Target, 2-methylcitrate dehydratase from an Acidimicrobiaceae bacterium (possibly a single domain of it): MNEAIPVQPREIVDLVYRVARVDGLDHGDADLVARWVACEEMAGRSRLDEAVHAPAGLLGAARTADRRGETDPSTADGYRHATQHGLPIAPAQFSALYHSSKMFLVAETTLDEVER

Starting binder, an antibody Fv: VH: DVQLQESGPSLVKPSQTLSLTCSVTGDSISYRAWSWIRKFPGNRLEYMGYVDFEGDTNYNPSLKSRISITRDTSKNQYYLDLNSVTTEDTATYYCANFGLDYWGQGTLVTVSA VL: DIVLTQSPATLSVTPGNSVSLSCRASQSVDILLHWYQQKSHESPRLLIKAASTLMSGIPSRFSGSGSGTDFTLSINSVETEDFGMYFCQQDYSLPFTFGGGTKLEIK

Here is the predicted structure of the unmutated complex.
Amino acid sequence: MNEAIPVQPREIVDLVYRVARVDGLDHGDADLVARWVACEEMAGRSRLDEAVHAPAGLLGAARTADRRGETDPSTADGYRHATQHGLPIAPAQFSALYHSSKMFLVAETTLDEVER
Amino acid sequence: DVQLQESGPSLVKPSQTLSLTCSVTGDSISYRAWSWIRKFPGNRLEYMGYVDFEGDTNYNPSLKSRISITRDTSKNQYYLDLNSVTTEDTATYYCANFGLDYWGQGTLVTVSA
Amino acid sequence: DIVLTQSPATLSVTPGNSVSLSCRASQSVDILLHWYQQKSHESPRLLIKAASTLMSGIPSRFSGSGSGTDFTLSINSVETEDFGMYFCQQDYSLPFTFGGGTKLEIK
């Protein structure tokens, strides 16, 4: 596992939330998917590629987990270890997630261009 | 694990450039975005801007033409340059990660003739 | 810019009592409203992320609620270590902004 970077569960939640919002999910669905993806990563089941490309496609599985009470990262097995050491994430996966989430903050502004 | 430390001069004269360094340990700056924040006398906090792992920047419009944030990945450091300072730029300057959950100790910079 | 208005500016409390601090945003920030504590001569410390998520290592007497424009930080049974400044912060829209702060002090 060379070149993995340590990533906090809260970083995954923040980034996936923003990617889901950019993709058009409302606040509640985006929050649910983000929390569930962090739980899955802690369990060793990476959903990051799917979250980047099609977060709406994860919603069904996230809702099923939610009905079982399995979408709170802070109560998931491995949470303490993950917060102390970070989750090992491939740099390319983290970069793709970050790059996609960055679009949440991109606003088209032309305020310094007044001519049409 | 992640630690940030600001360094630079504590006194800068008006019209000069304020230059600060943030040294990061416990994480590589190559994979994340990094921020500068300042706190004015009177407890007002201002987000100044960030630089990301691609070298792209975003600056508070209030500082638009005066601010530059750069990085050196070989030193694991990033930098603040604030041009043409006035006494109104007197503040405690903090470096922090993009999510603002790891902060440096802060460094007071006084702008005075 | 999104303006965050905190109230009250100062809140005096006897240890053991509970308090609530308010942050109102000038426009919706969804849940992207965060709470910080800053004691004298220290850097800000993140308490609550995304309106309601308690950070690791923060005592459970702290909690957050709200969405959109109205947010509350609650401290159940204030302890002497809790006195200091509290700030809200939004990262929904650039530039990111902070509230003016609430000073929590001993009565």

Binder residues are marked HC for the heavy chain or LC for the light chain, and unmarked residues belong to the target. Numbering runs sequentially along each chain and follows no antibody scheme. Every structure here, and every gain or loss in binding, is a computational estimate and has not been measured.

The site is mostly helical. One helix presents R10, E11, D14, Y17, R18 and R21, just after a short strand containing I5 and P6. A second helical stretch runs from P91 through Y98 and K102 to L105. The heavy chain covers the strand and much of this second stretch, while the light chain lies across Y17, R18, R21, F104 and L105. Each variant is made from the best design so far and compared with it.

We begin in CDR-L3 with LC F96->N, replacing a phenylalanine that rests against L105. Our model suggests that this mutation hinders recognition of the target. The asparagine finds no lasting partner, probably because a small polar amide is a poor substitute for a ring against a leucine. LC F96 stays.

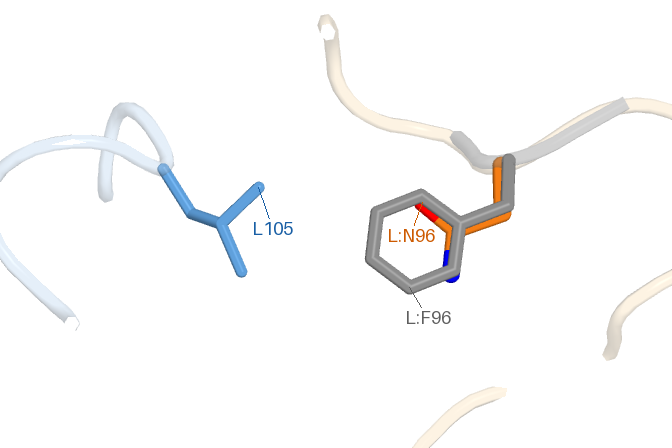
LC F96->N beside target L105, with the old side chain in gray, the new one in orange and the target's residues in blue. In every panel, a dashed line is a polar contact in that particular model; the text counts only contacts that most of the models share.

In CDR-H2, HC F53 lies against S95 and Y98, and the next variant is HC F53->K. Predicted affinity for the target worsens sharply. The model cannot place this binder with confidence, so there are no new contacts to read. Plausibly, a charged side chain suits neither packing against Y98 nor the neighborhood of the positive K102. The mutation is dropped.

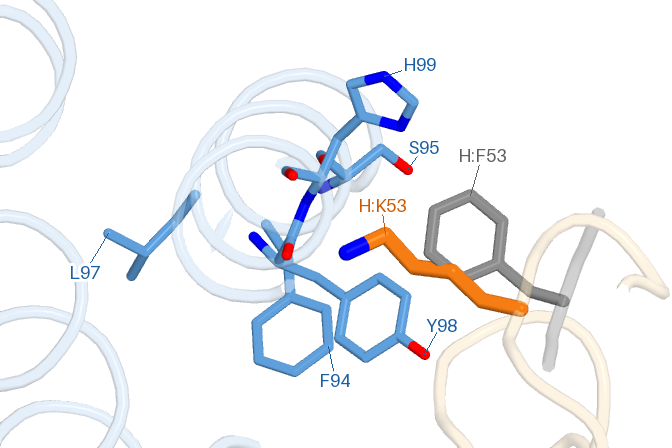
HC F53->K laid onto the earlier design's pose, with target F94, S95, L97, Y98 and H99.

HC R32, in CDR-H1, hydrogen bonds to the backbone of P6 and forms a salt bridge with E11. If the binder takes on HC R32->D, its engagement with the target will likely be severely impaired. No reliable binding arrangement emerges. Aspartate cannot donate the hydrogen bond and would face E11 with a like charge, which may explain the result. The arginine stays.

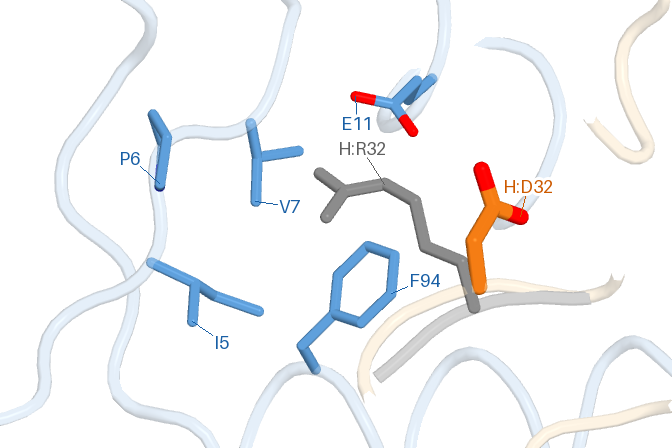
HC R32->D laid onto the earlier design's pose, with target I5, P6, V7, E11 and F94.

Its neighbor HC Y31 touches both I5 and P91. Following HC Y31->L, the complex is predicted to be less stable. Leucine keeps I5 but loses P91, suggesting that the longer, flatter ring is needed to span them. We keep the tyrosine.

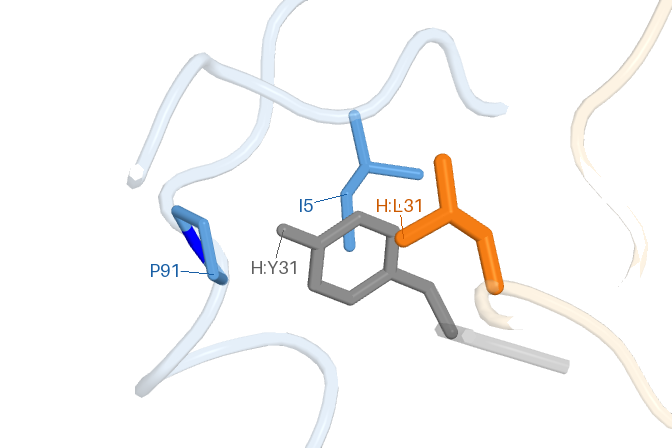
HC Y31->L with target I5 and P91.

The next variant pairs HC E54->N with LC D91->Q. HC E54 hydrogen bonds to H99 and forms a salt bridge with K102. LC D91, in CDR-L3, holds R18 through a salt bridge and a backbone hydrogen bond, although it also sits near the like-charged D14. Together, the mutations render the modelled binder far less sticky toward the target, and its position becomes uncertain. Each removes an acid from a basic partner, a likely cost, but we cannot divide the loss between them. Neither is kept.

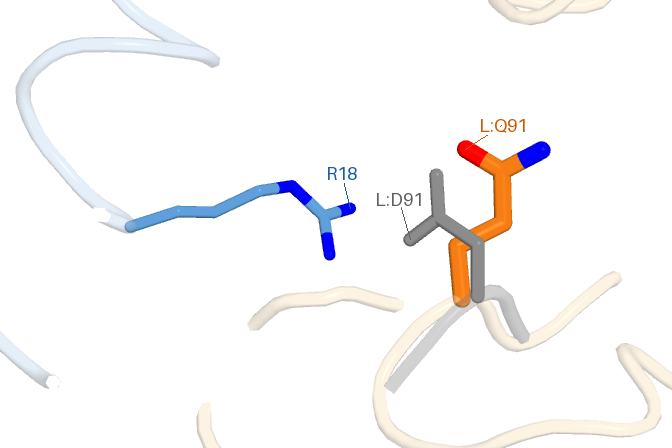
LC D91->Q laid onto the earlier design's pose, with target R18.

HC R32->L puts a hydrophobic side chain where arginine bonds to P6 and E11. The model suggests that this hinders recognition. Leucine settles against E11 and F94, but that packing apparently does not repay the lost hydrogen bond and salt bridge. The starting design remains the best design so far.

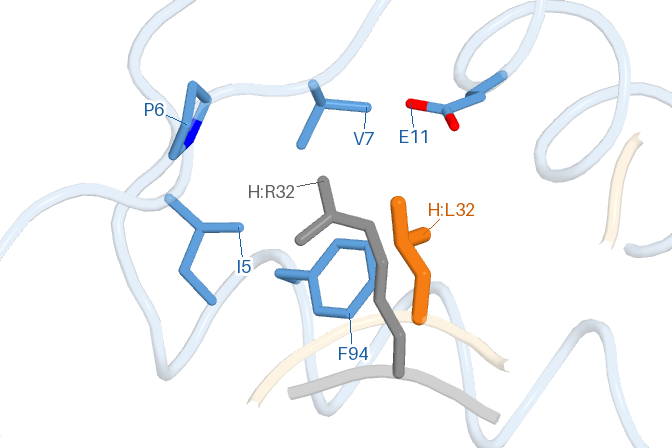
HC R32->L with target I5, P6, V7, E11 and F94.

In CDR-L1, LC L32 nestles against Y17 and F104. With LC L32->E, computed affinity drops steeply. The glutamate forms a salt bridge with R18 but gives up both aromatic contacts, and LC M55 loses touch with R10. A new ion pair seems to be poor compensation for uncovering a hydrophobic patch, so the leucine stays.

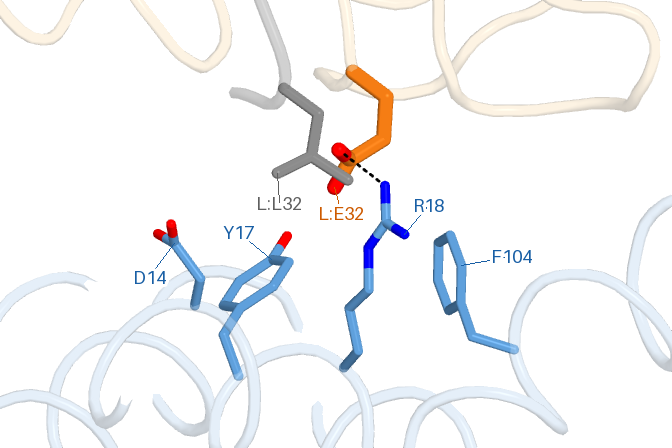
LC L32->E with target D14, Y17, R18 and F104.

HC R32->Y tries an aromatic ring in place of the arginine that holds P6 and E11. Engagement with the target is expected to be greatly impaired, and the model settles on no trustworthy complex. Tyrosine has no charge to offer E11, and its rigid ring may fit poorly where a flexible chain lay. It is set aside.

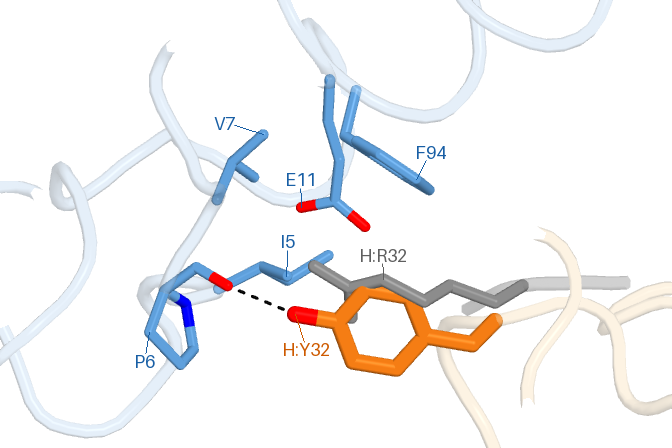
HC R32->Y with target I5, P6, V7, E11 and F94.

Now HC R32->K is combined with HC F53->P, changing both the partner of P6 and E11 and the ring that lies on S95 and Y98. Following these mutations, the predicted complex is more stable. Lysine preserves the hydrogen bond and salt bridge and adds packing on F94. Proline leaves S95 but stays against Y98, and HC D27 now touches P6.

Unlike aspartate, leucine or tyrosine, lysine conserves the positive charge at HC position 32, while proline keeps HC position 53 nonpolar. Both choices make chemical sense, but neither is tested alone, so the gain belongs to the pair. This becomes the best design so far.

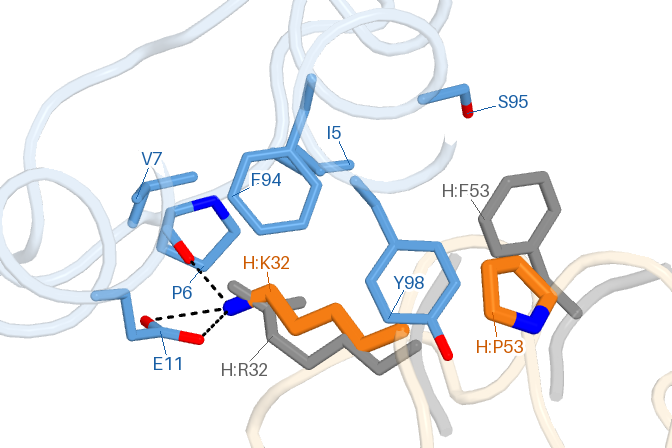
HC R32->K and HC F53->P with target I5, P6, V7, E11, F94, S95 and Y98.

In this design, LC Y92 of CDR-L3 contacts F104 and E108. LC Y92->L renders the binder less sticky toward the target in the model. Leucine still meets F104 but no longer reaches E108, and its branched shape may fit this surface less well. The tyrosine is retained.

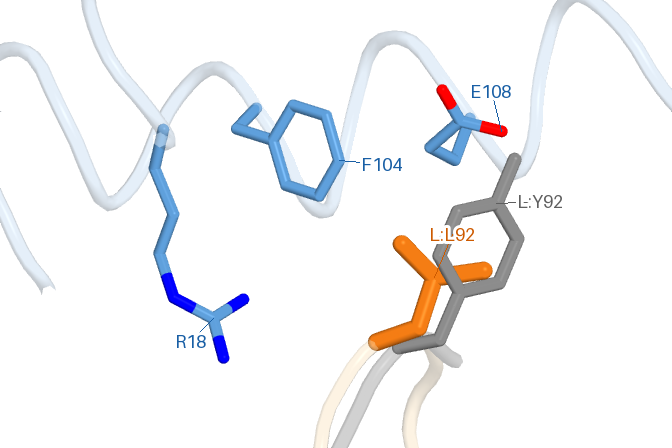
LC Y92->L with target R18, F104 and E108.

LC D91->R reverses the charge of the residue that grips R18 and sits close to D14. Our model suggests that this strongly hinders recognition, and it yields no dependable placement of the binder. Arginine might have complemented D14, but it would also confront R18. Pairing with R18 seems to matter more, in keeping with the earlier double mutant that lost this acid. LC D91 stays.

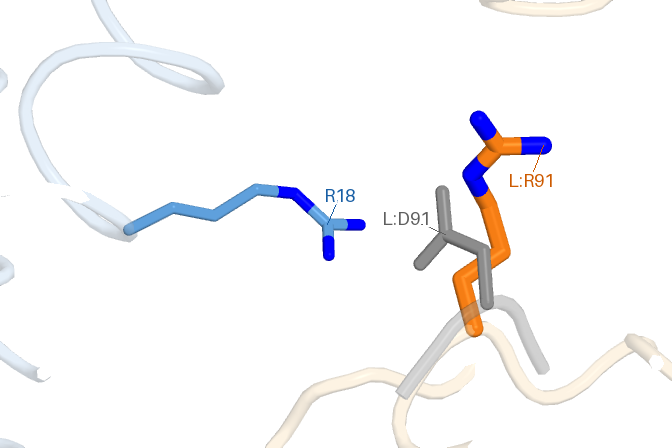
LC D91->R laid onto the earlier design's pose, with target R18.

HC D52, in CDR-H2, lies against Y98 and forms a salt bridge with K102. With HC D52->W, predicted affinity worsens. Tryptophan packs on both residues, and the backbone of HC A33 gains a hydrogen bond to Y98. However, K102 loses its salt bridges to both HC D52 and HC E54, and HC D27 leaves P6. Charge pairing around K102 appears more valuable than added bulk, and the aspartate is kept.

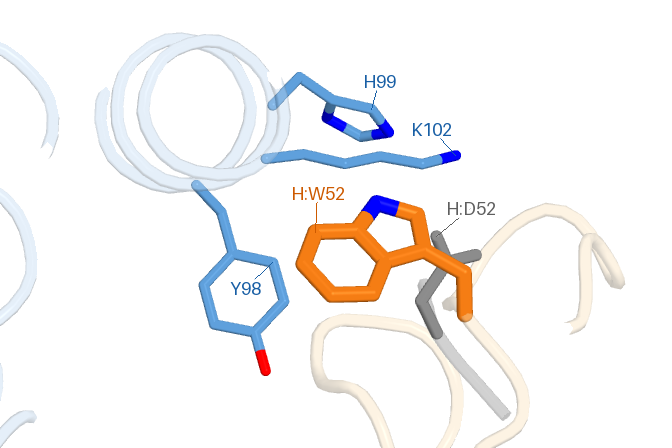
HC D52->W with target Y98, H99 and K102.

LC Y92->M revisits the tyrosine that touches F104 and E108. With this mutation, engagement with the target will likely be enhanced. Methionine keeps F104 and loses E108, just as leucine did, so these local contacts do not explain the opposite outcomes. Its flexible, unbranched chain may let the whole binder settle differently: HC D52 gains a hydrogen bond to Y98, HC E54 packs against H99, and HC Y102 hydrogen bonds to R10. The mutation joins the best design so far.

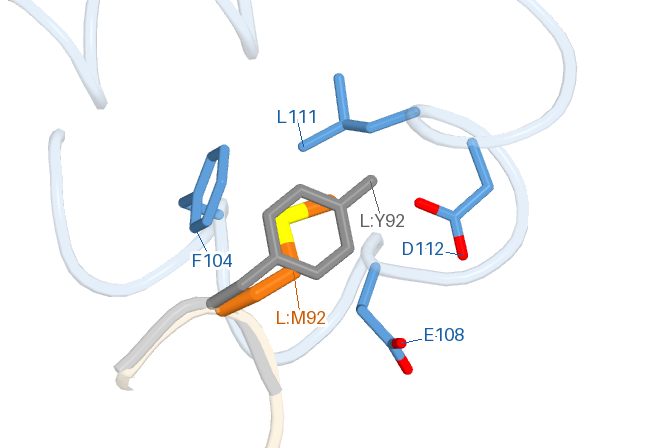
LC Y92->M with target F104, E108, L111 and D112.

HC A33 is a small CDR-H1 residue resting on Y98. Following HC A33->W, the modelled complex is much less stable. Tryptophan reaches Y98, K102 and L105, yet HC D27 loses P6 and HC Y102 loses a hydrogen bond to Q8. The large ring probably pushes the heavy chain out of place, so touching more of the target locally does not help. The alanine stays.

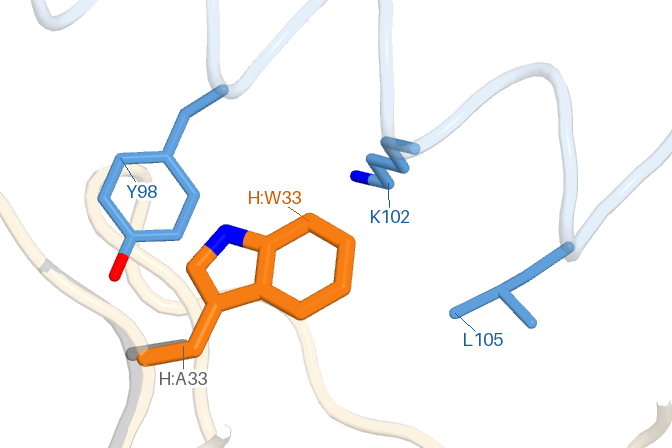
HC A33->W with target Y98, K102 and L105.

In CDR-L1, LC I31 packs against the target's Y17 and D31. LC I31->G renders the binder stickier toward the target, according to the model. Glycine only grazes H27, and the hydrogen bond from HC Y102 to R10 disappears, so the contacts offer no clear reason for the gain. Relief of crowding or extra backbone freedom is possible. The mutation is carried forward.

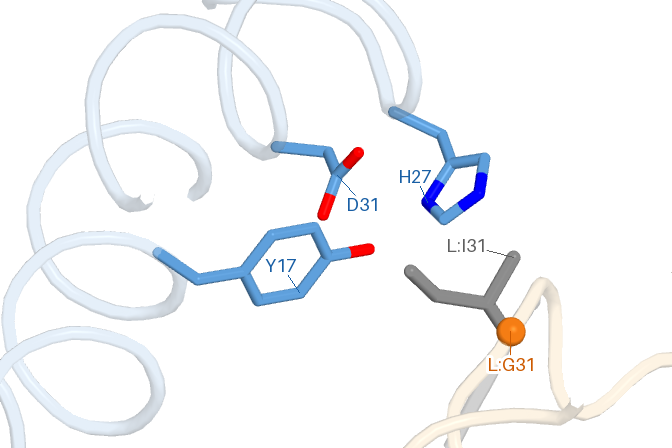
LC I31->G with target Y17, H27 and D31.

The best design overall carries HC R32->K, HC F53->P, LC Y92->M and LC I31->G. It is predicted to bind far better than the starting design, and its interface is modelled with confidence.

Final sequence: VH: DVQLQESGPSLVKPSQTLSLTCSVTGDSISYKAWSWIRKFPGNRLEYMGYVDPEGDTNYNPSLKSRISITRDTSKNQYYLDLNSVTTEDTATYYCANFGLDYWGQGTLVTVSA VL: DIVLTQSPATLSVTPGNSVSLSCRASQSVDGLLHWYQQKSHESPRLLIKAASTLMSGIPSRFSGSGSGTDFTLSINSVETEDFGMYFCQQDMSLPFTFGGGTKLEIK

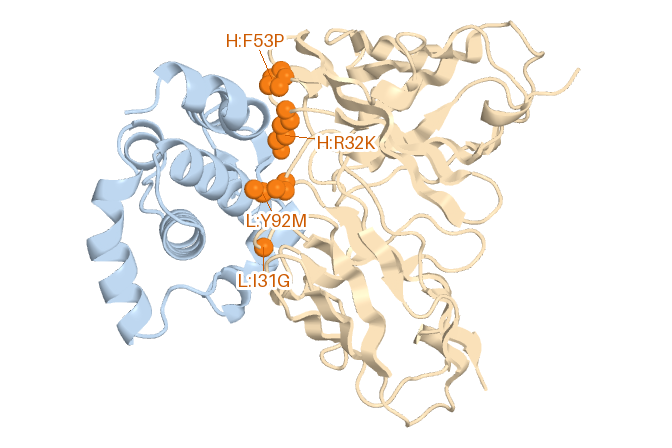
The whole final complex, with the target in pale blue, the binder in pale orange and the side chains that differ from the start as orange spheres.

For this target, the predictions favor matching its exposed charges. HC position 32 suits a flexible, positive side chain that reaches E11 and the P6 backbone. R18 calls for an acid at LC position 91, and K102 for the acidic cluster of HC D52, HC E54 and HC D56. HC D101 with R10 and LC D30 with R21 follow the same pattern, although these pairs and HC D56 are not tested by mutation.

Between the charges, the predictions favor hydrophobic side chains of the appropriate shape: HC Y31 across I5 and P91, LC L32 against Y17 and F104, LC F96 on L105, and methionine over tyrosine or leucine at LC position 92. Compact residues do well elsewhere, with HC A33 and HC P53 on Y98 (the proline seen only alongside HC K32) and glycine at LC position 31. The same predictions argue against removing or reversing paired charges, putting polar or charged groups on the hydrophobic patches, and crowding Y98 and K102 with tryptophan.